# Side-chain swaps in a minibinder against a DUF1064 domain-containing protein

Target, a DUF1064 domain-containing protein: MKKQIQALGRLKTGQMNKTESAYCQHLELRKRAGEIAWYRFEGIKLRLADNTFYTPDFAVMLATGEMELHEVKGFWTDDARVKTKVAADQYPFRIIGVTVKPKKAGGGWNIEEF

Starting minibinder, 66 residues: MERERRIRELKRRLENLIDVERQLPEYFLEDLKNDKGVTEELIGIMEKTQAGLIKSRIKLIEKAMQ

The predicted pose of the binder on its target:
């Protein structure tokens, strides 16, 4: 059985960038509020095609039992956007893109549905 | 020919979804090890997660049949 070896990336706390770490803190607050059952940084690996894989930044299980995938970006490249769109078509999970709102715009997070 | 192609694609997507599902039990086991014991709340979350994943399989099949 090879699924767990190839698909299971161990979450390594020191490998989040600054934006991902801030978003992780946001997710932790939602978990403590009871909205999220669990989340994992780079916890789920998705096959998109033969030898083509995509690991979303966060796998998020809501308390309702719905799984979502959250992709945190400072900016989007065409390649990243394409993989995210393909994943959204092939998997039954809600997939969102998350970007930082500038402080001038009130701060917080912008959400894009895929 | 077209039907067989759609069935092969559905099978591929189901297999890929099952690979995601197989990744999840190890996270629950890690949570149990880090928890001070098995709690009713954690068991409830695990049950909801499994029910949600079954629902996800149904969604995928329904999409493919359209």
């Amino acid at each position: 059985m090879k699924k767990q070896i190839q698909a299971l990336g161990r979450l390594k706390t020191g490998q989040m960038n600054k934006t991902e770490s801030a978003y992780c803190q946001h997710l932790e607050l939602r978990k403590r509020a009871g909205e999220i059952a669990w989340y994992r940084f780079e916890g789920i690996k998705l096959r998109l095609a033969d030898n083509t894989f995509y690991t979303p930044d966060f796998a998020v299980m809501l308390a309702t039992g719905e799984m979502e995938l959250h992709e945190v970006k400072g900016f989007w490249t065409d390649d990243a956007r394409v993989k995210t769109k393909v994943a959204a078509d092939q998997y039954p999970f809600r997939i969102i893109g998350v970007t930082v709102k500038p402080k001038k715009a009130g701060g917080g997070w912008n959400i894009e549905e895929f | 020919m077209e039907r067989e192609r759609r069935i092969r694609e559905l099978k591929r997507r189901l297999e890929n979804l099952i690979d995601v599902e197989r990744q999840l039990p190890e996270y629950f086991l890690e949570d149990l090890k880090n928890d001070k014991g098995v709690t009713e709340e954690l068991i409830g979350i695990m049950e909801k997660t499994q029910a949600g994943l079954i629902k996800s399989r149904i969604k995928l099949i329904e999409k493919a049949m359209q």

The site on the target combined hydrophobic residues in strands (W38, M61) and loops (I44, Y91, P92, F93) with polar ones, including R40, R47, D89 and Q90. Helix 1 of the starting binder ran from target D89 and Q90 across F93 and I44 to R40, while helix 2 met target W38, M61 and P92. All structures and binding effects described here were predicted, not measured.

Each trial was compared with the parent sequence, meaning the best design up to that point.

## Trial 1: L17F

L17F was a predicted improvement in binding. On binder helix 1, both leucine and phenylalanine lay against target P92 and F93, and the larger ring may have fitted this proline and aromatic surface more fully. Helix 2 also gained contacts, with binder L60 meeting target P92 and binder K63 hydrogen-bonding to the backbone of target A88. The swap was carried forward.

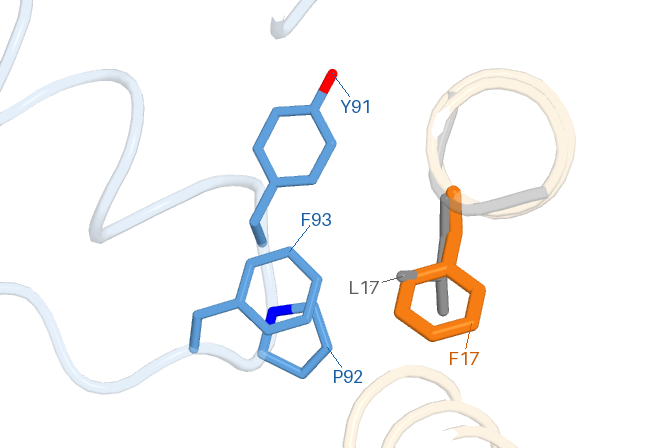
L17F near target Y91, P92 and F93, with the old side chain in gray, the new one in orange and target residues in blue. Each close-up shows one of several predicted models, with close polar atoms joined by dashes; the text follows the consensus of the predictions, so the two can differ.

## Trial 2: Y27W + K36W

With Y27W + K36W installed, the binder was predicted to be far inferior. Binder Y27 had rested against target R40 and G43 and hydrogen-bonded to the G43 backbone, whereas K36, in the binder's loop, had only grazed target L8. The variant could not be placed reliably. Tryptophan may have been too bulky at position 27, but the swaps were not tested separately, and both were discarded.

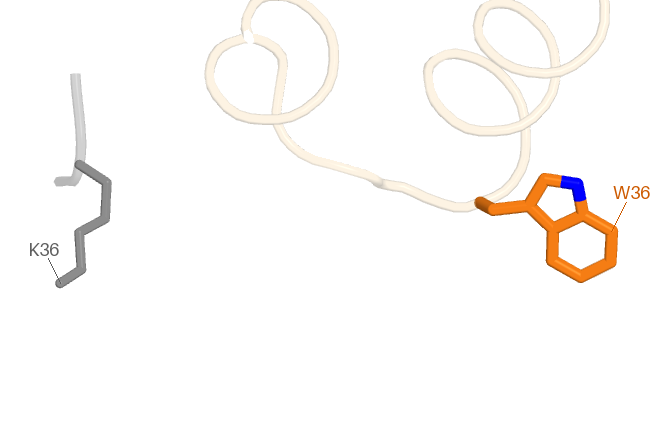
K36W, with the variant laid onto the parent's pose and no target residue near enough to draw.

## Trial 3: L60E

Owing to L60E, the modelled complex weakened greatly. Binder L60, on helix 2, had contacted target P92, and no dependable binding mode emerged with glutamate in its place. A carboxylate is costly to strip of water and gains little from a proline ring, which could account for the loss. The parent sequence kept leucine.

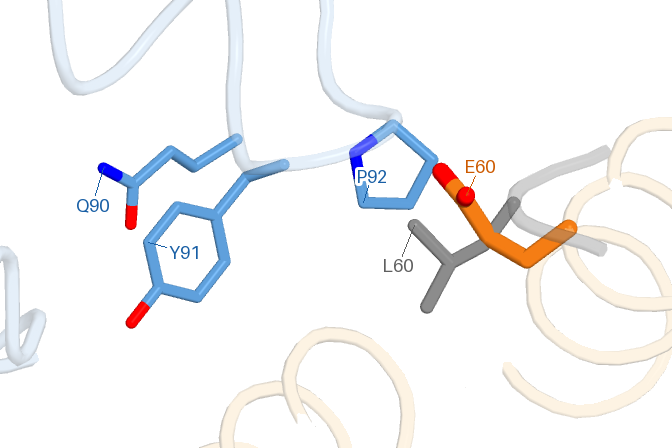
L60E beside target Q90, Y91 and P92.

## Trial 4: D31V

D31V was a predicted impairment. In this parent sequence, D31 on binder helix 1 only brushed target L8 and R40. Valine reached target L11, but binder Y27 lost both its packing and its hydrogen bond with target G43. The cost may therefore have arisen a helical turn away from the swap, which was not kept.

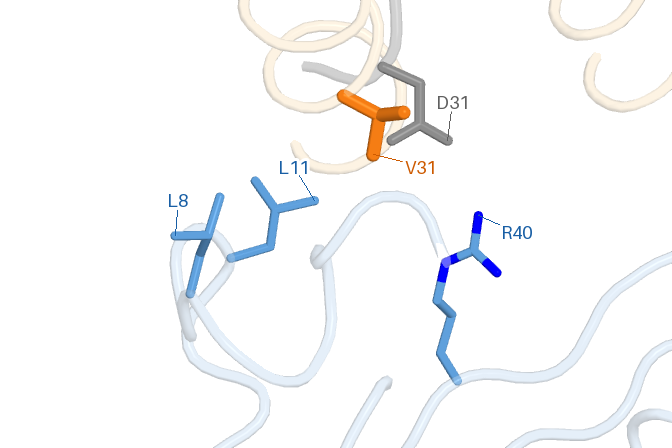
D31V with target L8, L11 and R40.

## Trial 5: L53Y + L60F

With L53Y + L60F in place, the design was expected to bind far less well. On binder helix 2, L53 had made no lasting contact with the target, while L60 had touched target P92. The variant's position was uncertain. The rings might have crowded the interface or disturbed the binder's own helix packing, but neither swap could be blamed alone, and both were dropped.

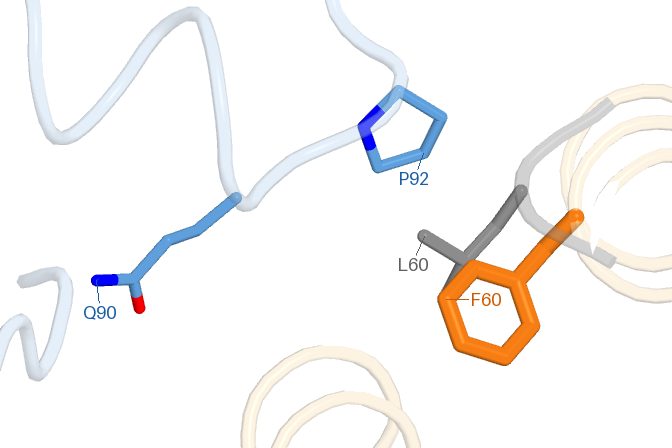
L60F next to target Q90 and P92.

## Trial 6: R13Y + L42Y

R13Y + L42Y left the predicted complex much weaker. Binder R13 had formed a salt bridge with target D89, hydrogen-bonded to its backbone and leaned on target Q90. Binder L42, on helix 2, had no consistent partner on the target. Tyrosine cannot replace arginine's charge, a plausible cause, although the variant gave no trustworthy pose and L42Y may have contributed. The parent sequence was retained.

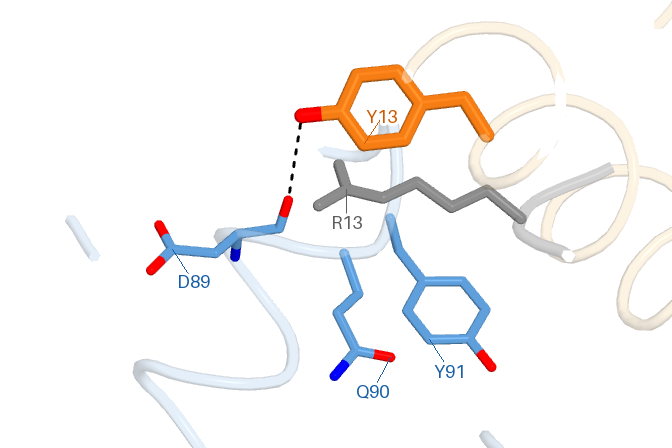
R13Y near target D89, Q90 and Y91.

## Trial 7: F17E + V20Y

F17E + V20Y was a large impairment in computed binding. In the middle of binder helix 1, F17 had covered target P92 and F93, and V20 had nestled among target I44, Y91 and F93. No reliable complex was obtained. Either a charge on this hydrophobic patch or a large ring in valine's space could have disrupted it, and the pair was rejected.

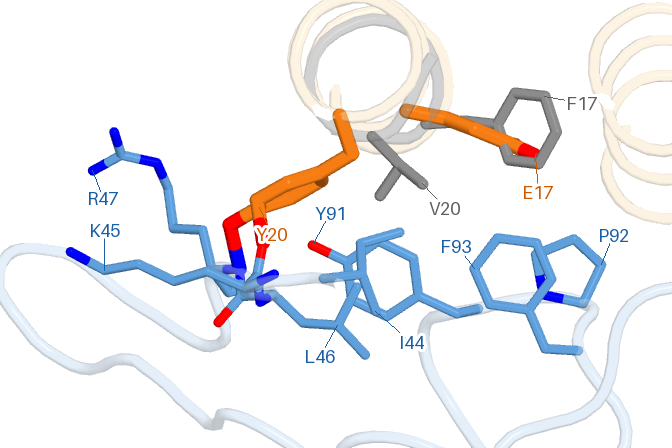
F17E + V20Y among target residues including I44, Y91, P92 and F93.

## Trial 8: D19N + L60R

With D19N + L60R installed, the model indicated a far poorer binder. Binder D19 had been at the very edge of contact with target R47, and binder L60 had lain on target P92. The variant could not be positioned with confidence. Together with L60E, this suggested that neither charge suited position 60, although D19N was not excluded as a cause. Neither swap was adopted.

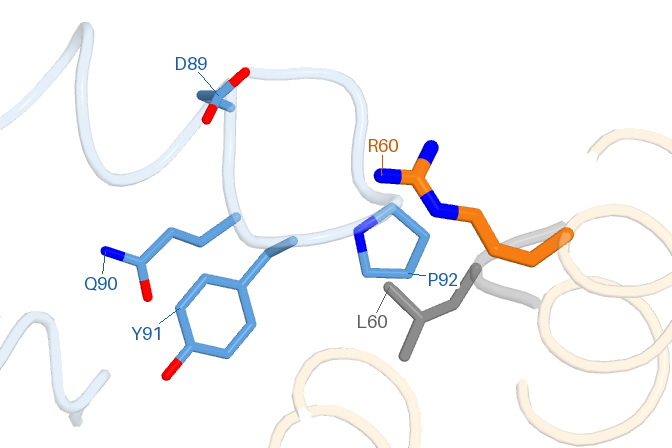
L60R with target D89, Q90, Y91 and P92.

## Trial 9: K48R

After K48R, the predicted complex was about as strong as before. Lysine on binder helix 2 had rested against target A63, and arginine instead hydrogen-bonded to that residue's backbone. The swap preserved the charge and apparently traded one modest contact for another. The parent sequence kept K48.

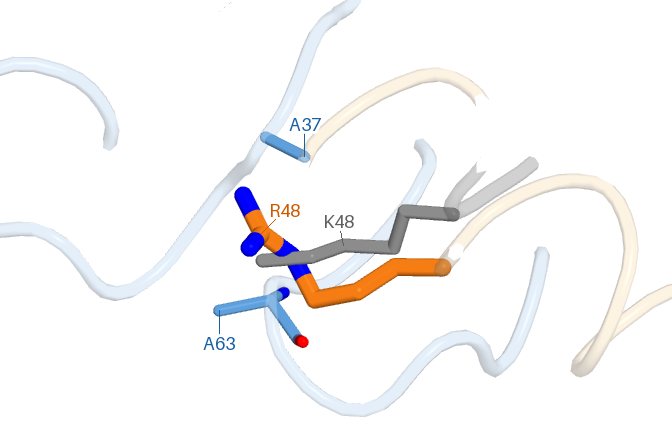
K48R near target A37 and A63.

## Trial 10: Y27F + D35Q

Y27F + D35Q was a predicted improvement. Binder Y27 had contacted target R40 and G43, with a hydrogen bond to the G43 backbone. Phenylalanine gave up that bond, extended its packing to target W38 and I44, and used its own backbone to hydrogen-bond with R40. Binder loop position 35 had no persistent target contact before or after. Losing the hydroxyl may have let the ring settle onto nonpolar surface, but the gain belonged to the pair, and both swaps were carried forward.

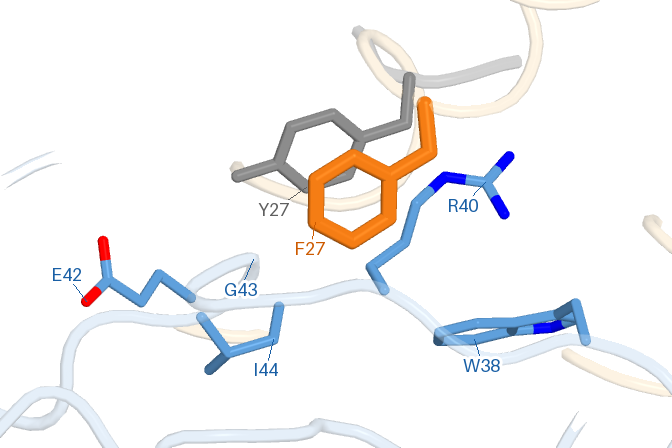
Y27F with target W38, R40, E42, G43 and I44.

## Trial 11: Q23L

With Q23L installed, the binder was expected to be markedly inferior. Binder Q23 had lain along target I44 and hydrogen-bonded to the backbone of target K45. Leucine's side chain cannot form that bond, and the variant had no convincing placement. The amide probably satisfied a backbone group and helped hold helix 1 in register. Glutamine was retained.

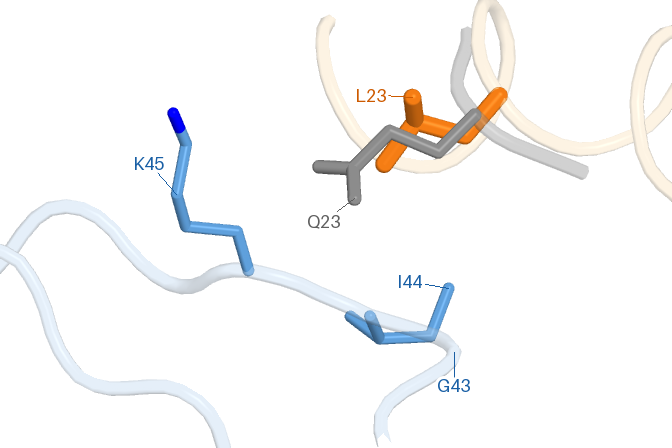
Q23L, laid onto the parent's pose, beside target G43, I44 and K45.

## Trial 12: F27Y + K48M

F27Y + K48M left the modelled strength of the complex about the same. Binder Y27 recovered its hydrogen bond to the target G43 backbone, but lost phenylalanine's contacts with target W38 and I44 and the bond to R40. Binder position 48 moved from target A63 to M61, and binder T49 gained contact with target W38. Gains on helix 2 may have offset losses at position 27, or both swaps may have mattered little. The parent sequence stood.

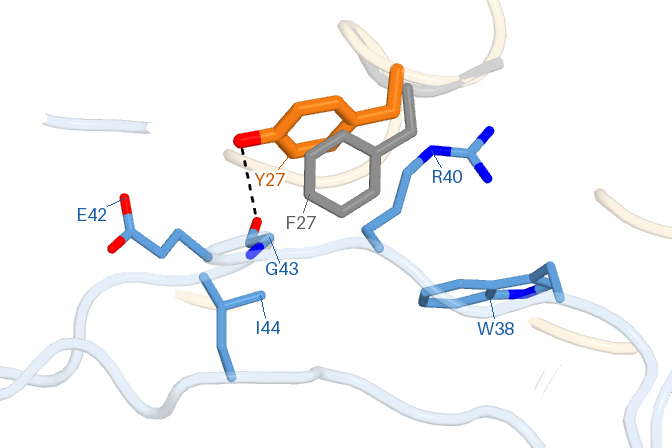
F27Y near target W38, R40, E42, G43 and I44.

## Trial 13: L24I + P25A

L24I + P25A improved computed binding. Binder I24 kept leucine's contacts with target W38 and I44 and also reached target M67, suggesting that its branching fitted this hydrophobic patch better. Binder position 25 had no regular target contact in either form, but alanine restores the backbone NH that proline lacks and may have steadied helix 1. Their contributions were not separated, and both entered the parent sequence.

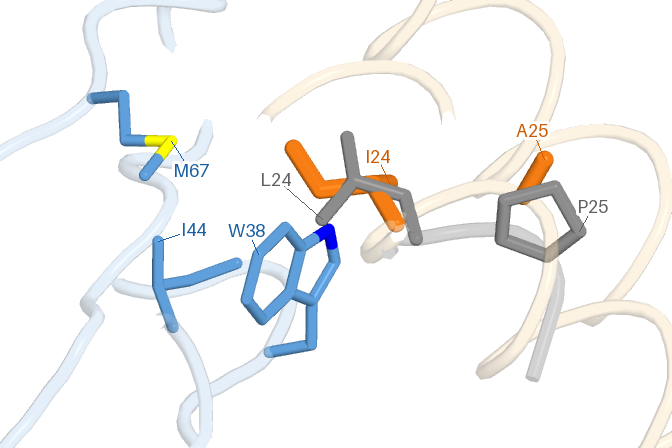
L24I + P25A with target W38, I44 and M67.

## Trial 14: A64V

With A64V installed, the design was predicted to be a superior binder. Position 64, near the end of binder helix 2, made no sustained contact with the target as either alanine or valine, so the contacts did not explain the gain. The swap was carried forward.

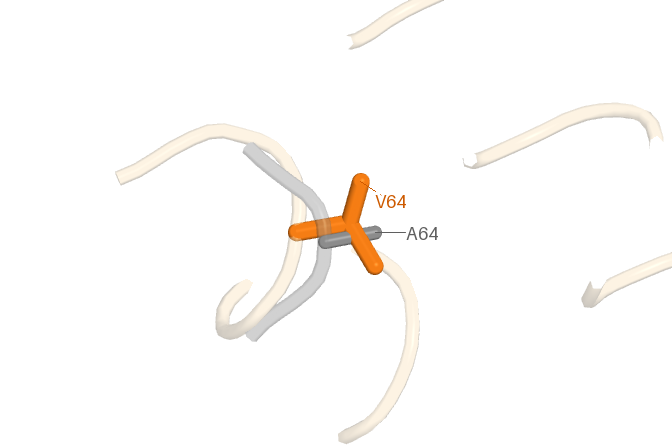
A64V, with no target residue close enough to be shown.

## Trial 15: D31V

When D31V was applied to the updated parent sequence, the predicted complex held about as well as before. Here binder D31 formed a salt bridge with target R40, whereas valine only skimmed target A7 and L8. The bridge thus appeared dispensable, and the contrast with trial 4 suggested that the swap's effect depended on the surrounding sequence. D31 stayed.

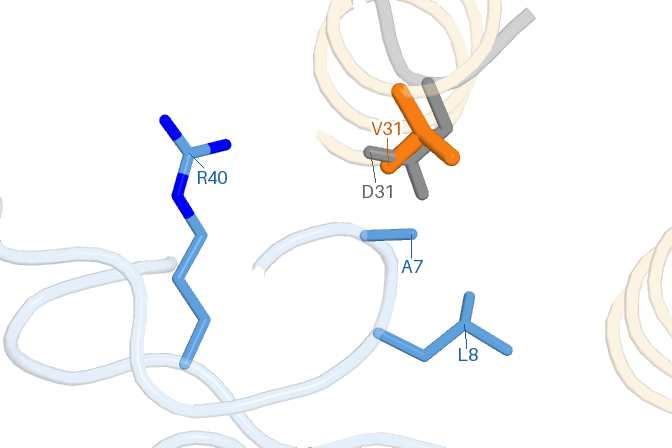
D31V near target A7, L8 and R40.

## Trial 16: I24T + F27N

I24T + F27N was a severe predicted impairment. Binder T24 still met target W38 and M67 but lost I44. Binder F27 had by now rested on just target W38 and R40; asparagine kept both and added hydrogen bonds to R40 and the G43 backbone.

The binder also shifted. Its E30 paired with target R40 and its D31 hydrogen-bonded to target W38, while its R13, N16 and K48 lost packing against target Q90, R47 and A63, respectively. The new polar bonds apparently could not repay the lost nonpolar contact, and both swaps were discarded.

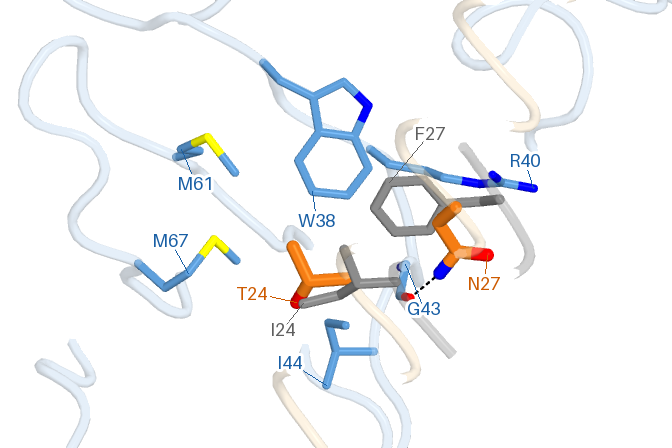
I24T + F27N among target W38, R40, G43, I44, M61 and M67.

## Trial 17: F28M

With F28M in place, the binder was modelled as roughly equivalent. Both side chains at this helix 1 position lay against target W38, suggesting that a flexible nonpolar chain could serve as well as a ring. The parent sequence kept F28.

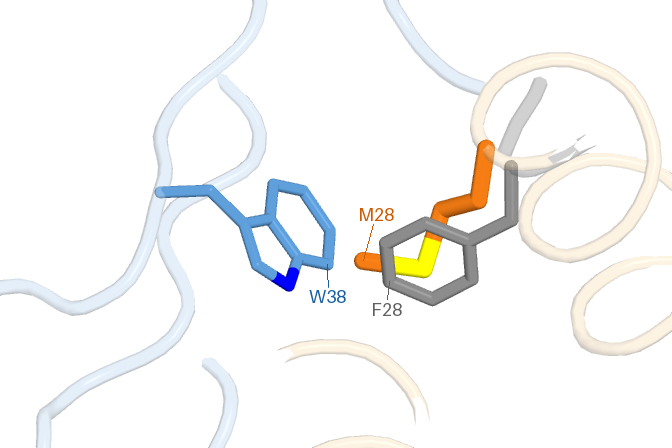
F28M beside target W38.

## Trial 18: D31V + K55R

After D31V + K55R, the computed strength of the complex was little changed. Binder position 31 lost its salt bridge to target R40. On binder helix 2, K55 had lacked a stable partner, whereas arginine formed a salt bridge with target E66 and a hydrogen bond to the target T64 backbone. Binder K48 also lost its packing against target A63. Since D31V alone had been neutral in this parent sequence, the arginine's bonds seemed to add little. Neither swap was kept.

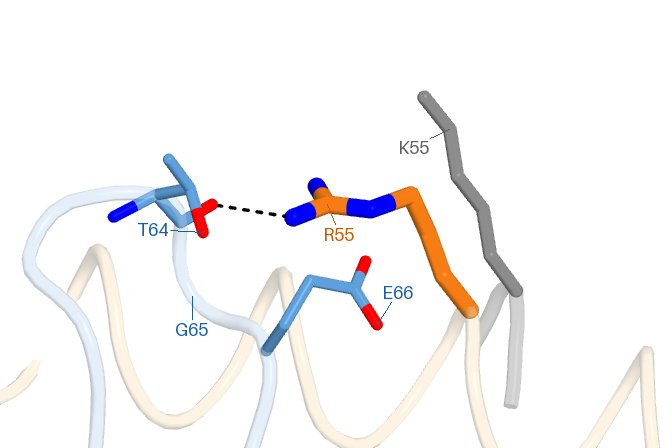
K55R with target T64, G65 and E66.

## The final design

The best design carried L17F + L24I + P25A + Y27F + D35Q + A64V. It was predicted to bind far better than the starting minibinder, and its interface was modelled with confidence.

Final sequence: MERERRIRELKRRLENFIDVERQIAEFFLEDLKNQKGVTEELIGIMEKTQAGLIKSRIKLIEKVMQ

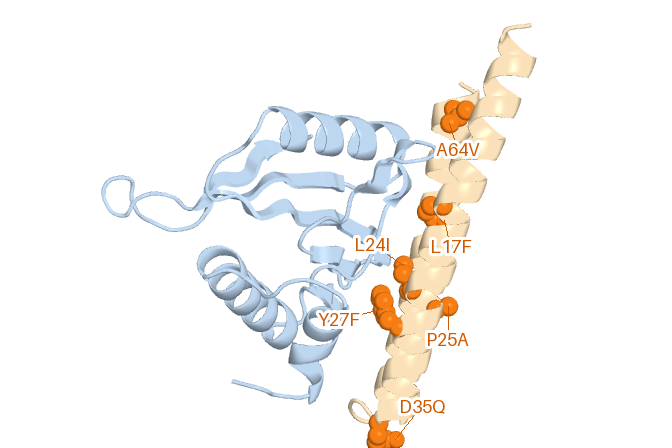
The final complex, with the target in pale blue, the binder in pale orange and side chains that differ from the start as orange spheres.

## What the target wants from a binder

The predictions favored a closely fitted nonpolar face on binder helix 1: an aromatic ring at 17 against target P92 and F93, compact branched residues at 20 and 24 around target I44, and a ring at 27 by target W38 and R40. Phenylalanine or methionine served at binder position 28. On helix 2, they favored leucine at 60 against target P92. Away from the interface, binder V64 helped, while A25 and Q35 were supported only as members of pairs.

The favored polar residues were binder Q23, bonded to the target K45 backbone, and, less certainly, binder R13, paired with target D89. Salt bridges from binder positions 31 and 55 seemed to offer little.

The predictions argued against glutamate at binder position 60 and leucine at 23. On the evidence of paired swaps, they also disfavored charge at 17, bulkier residues at 20, 27 and 60, and small polar residues at 24 and 27, even when these brought new hydrogen bonds.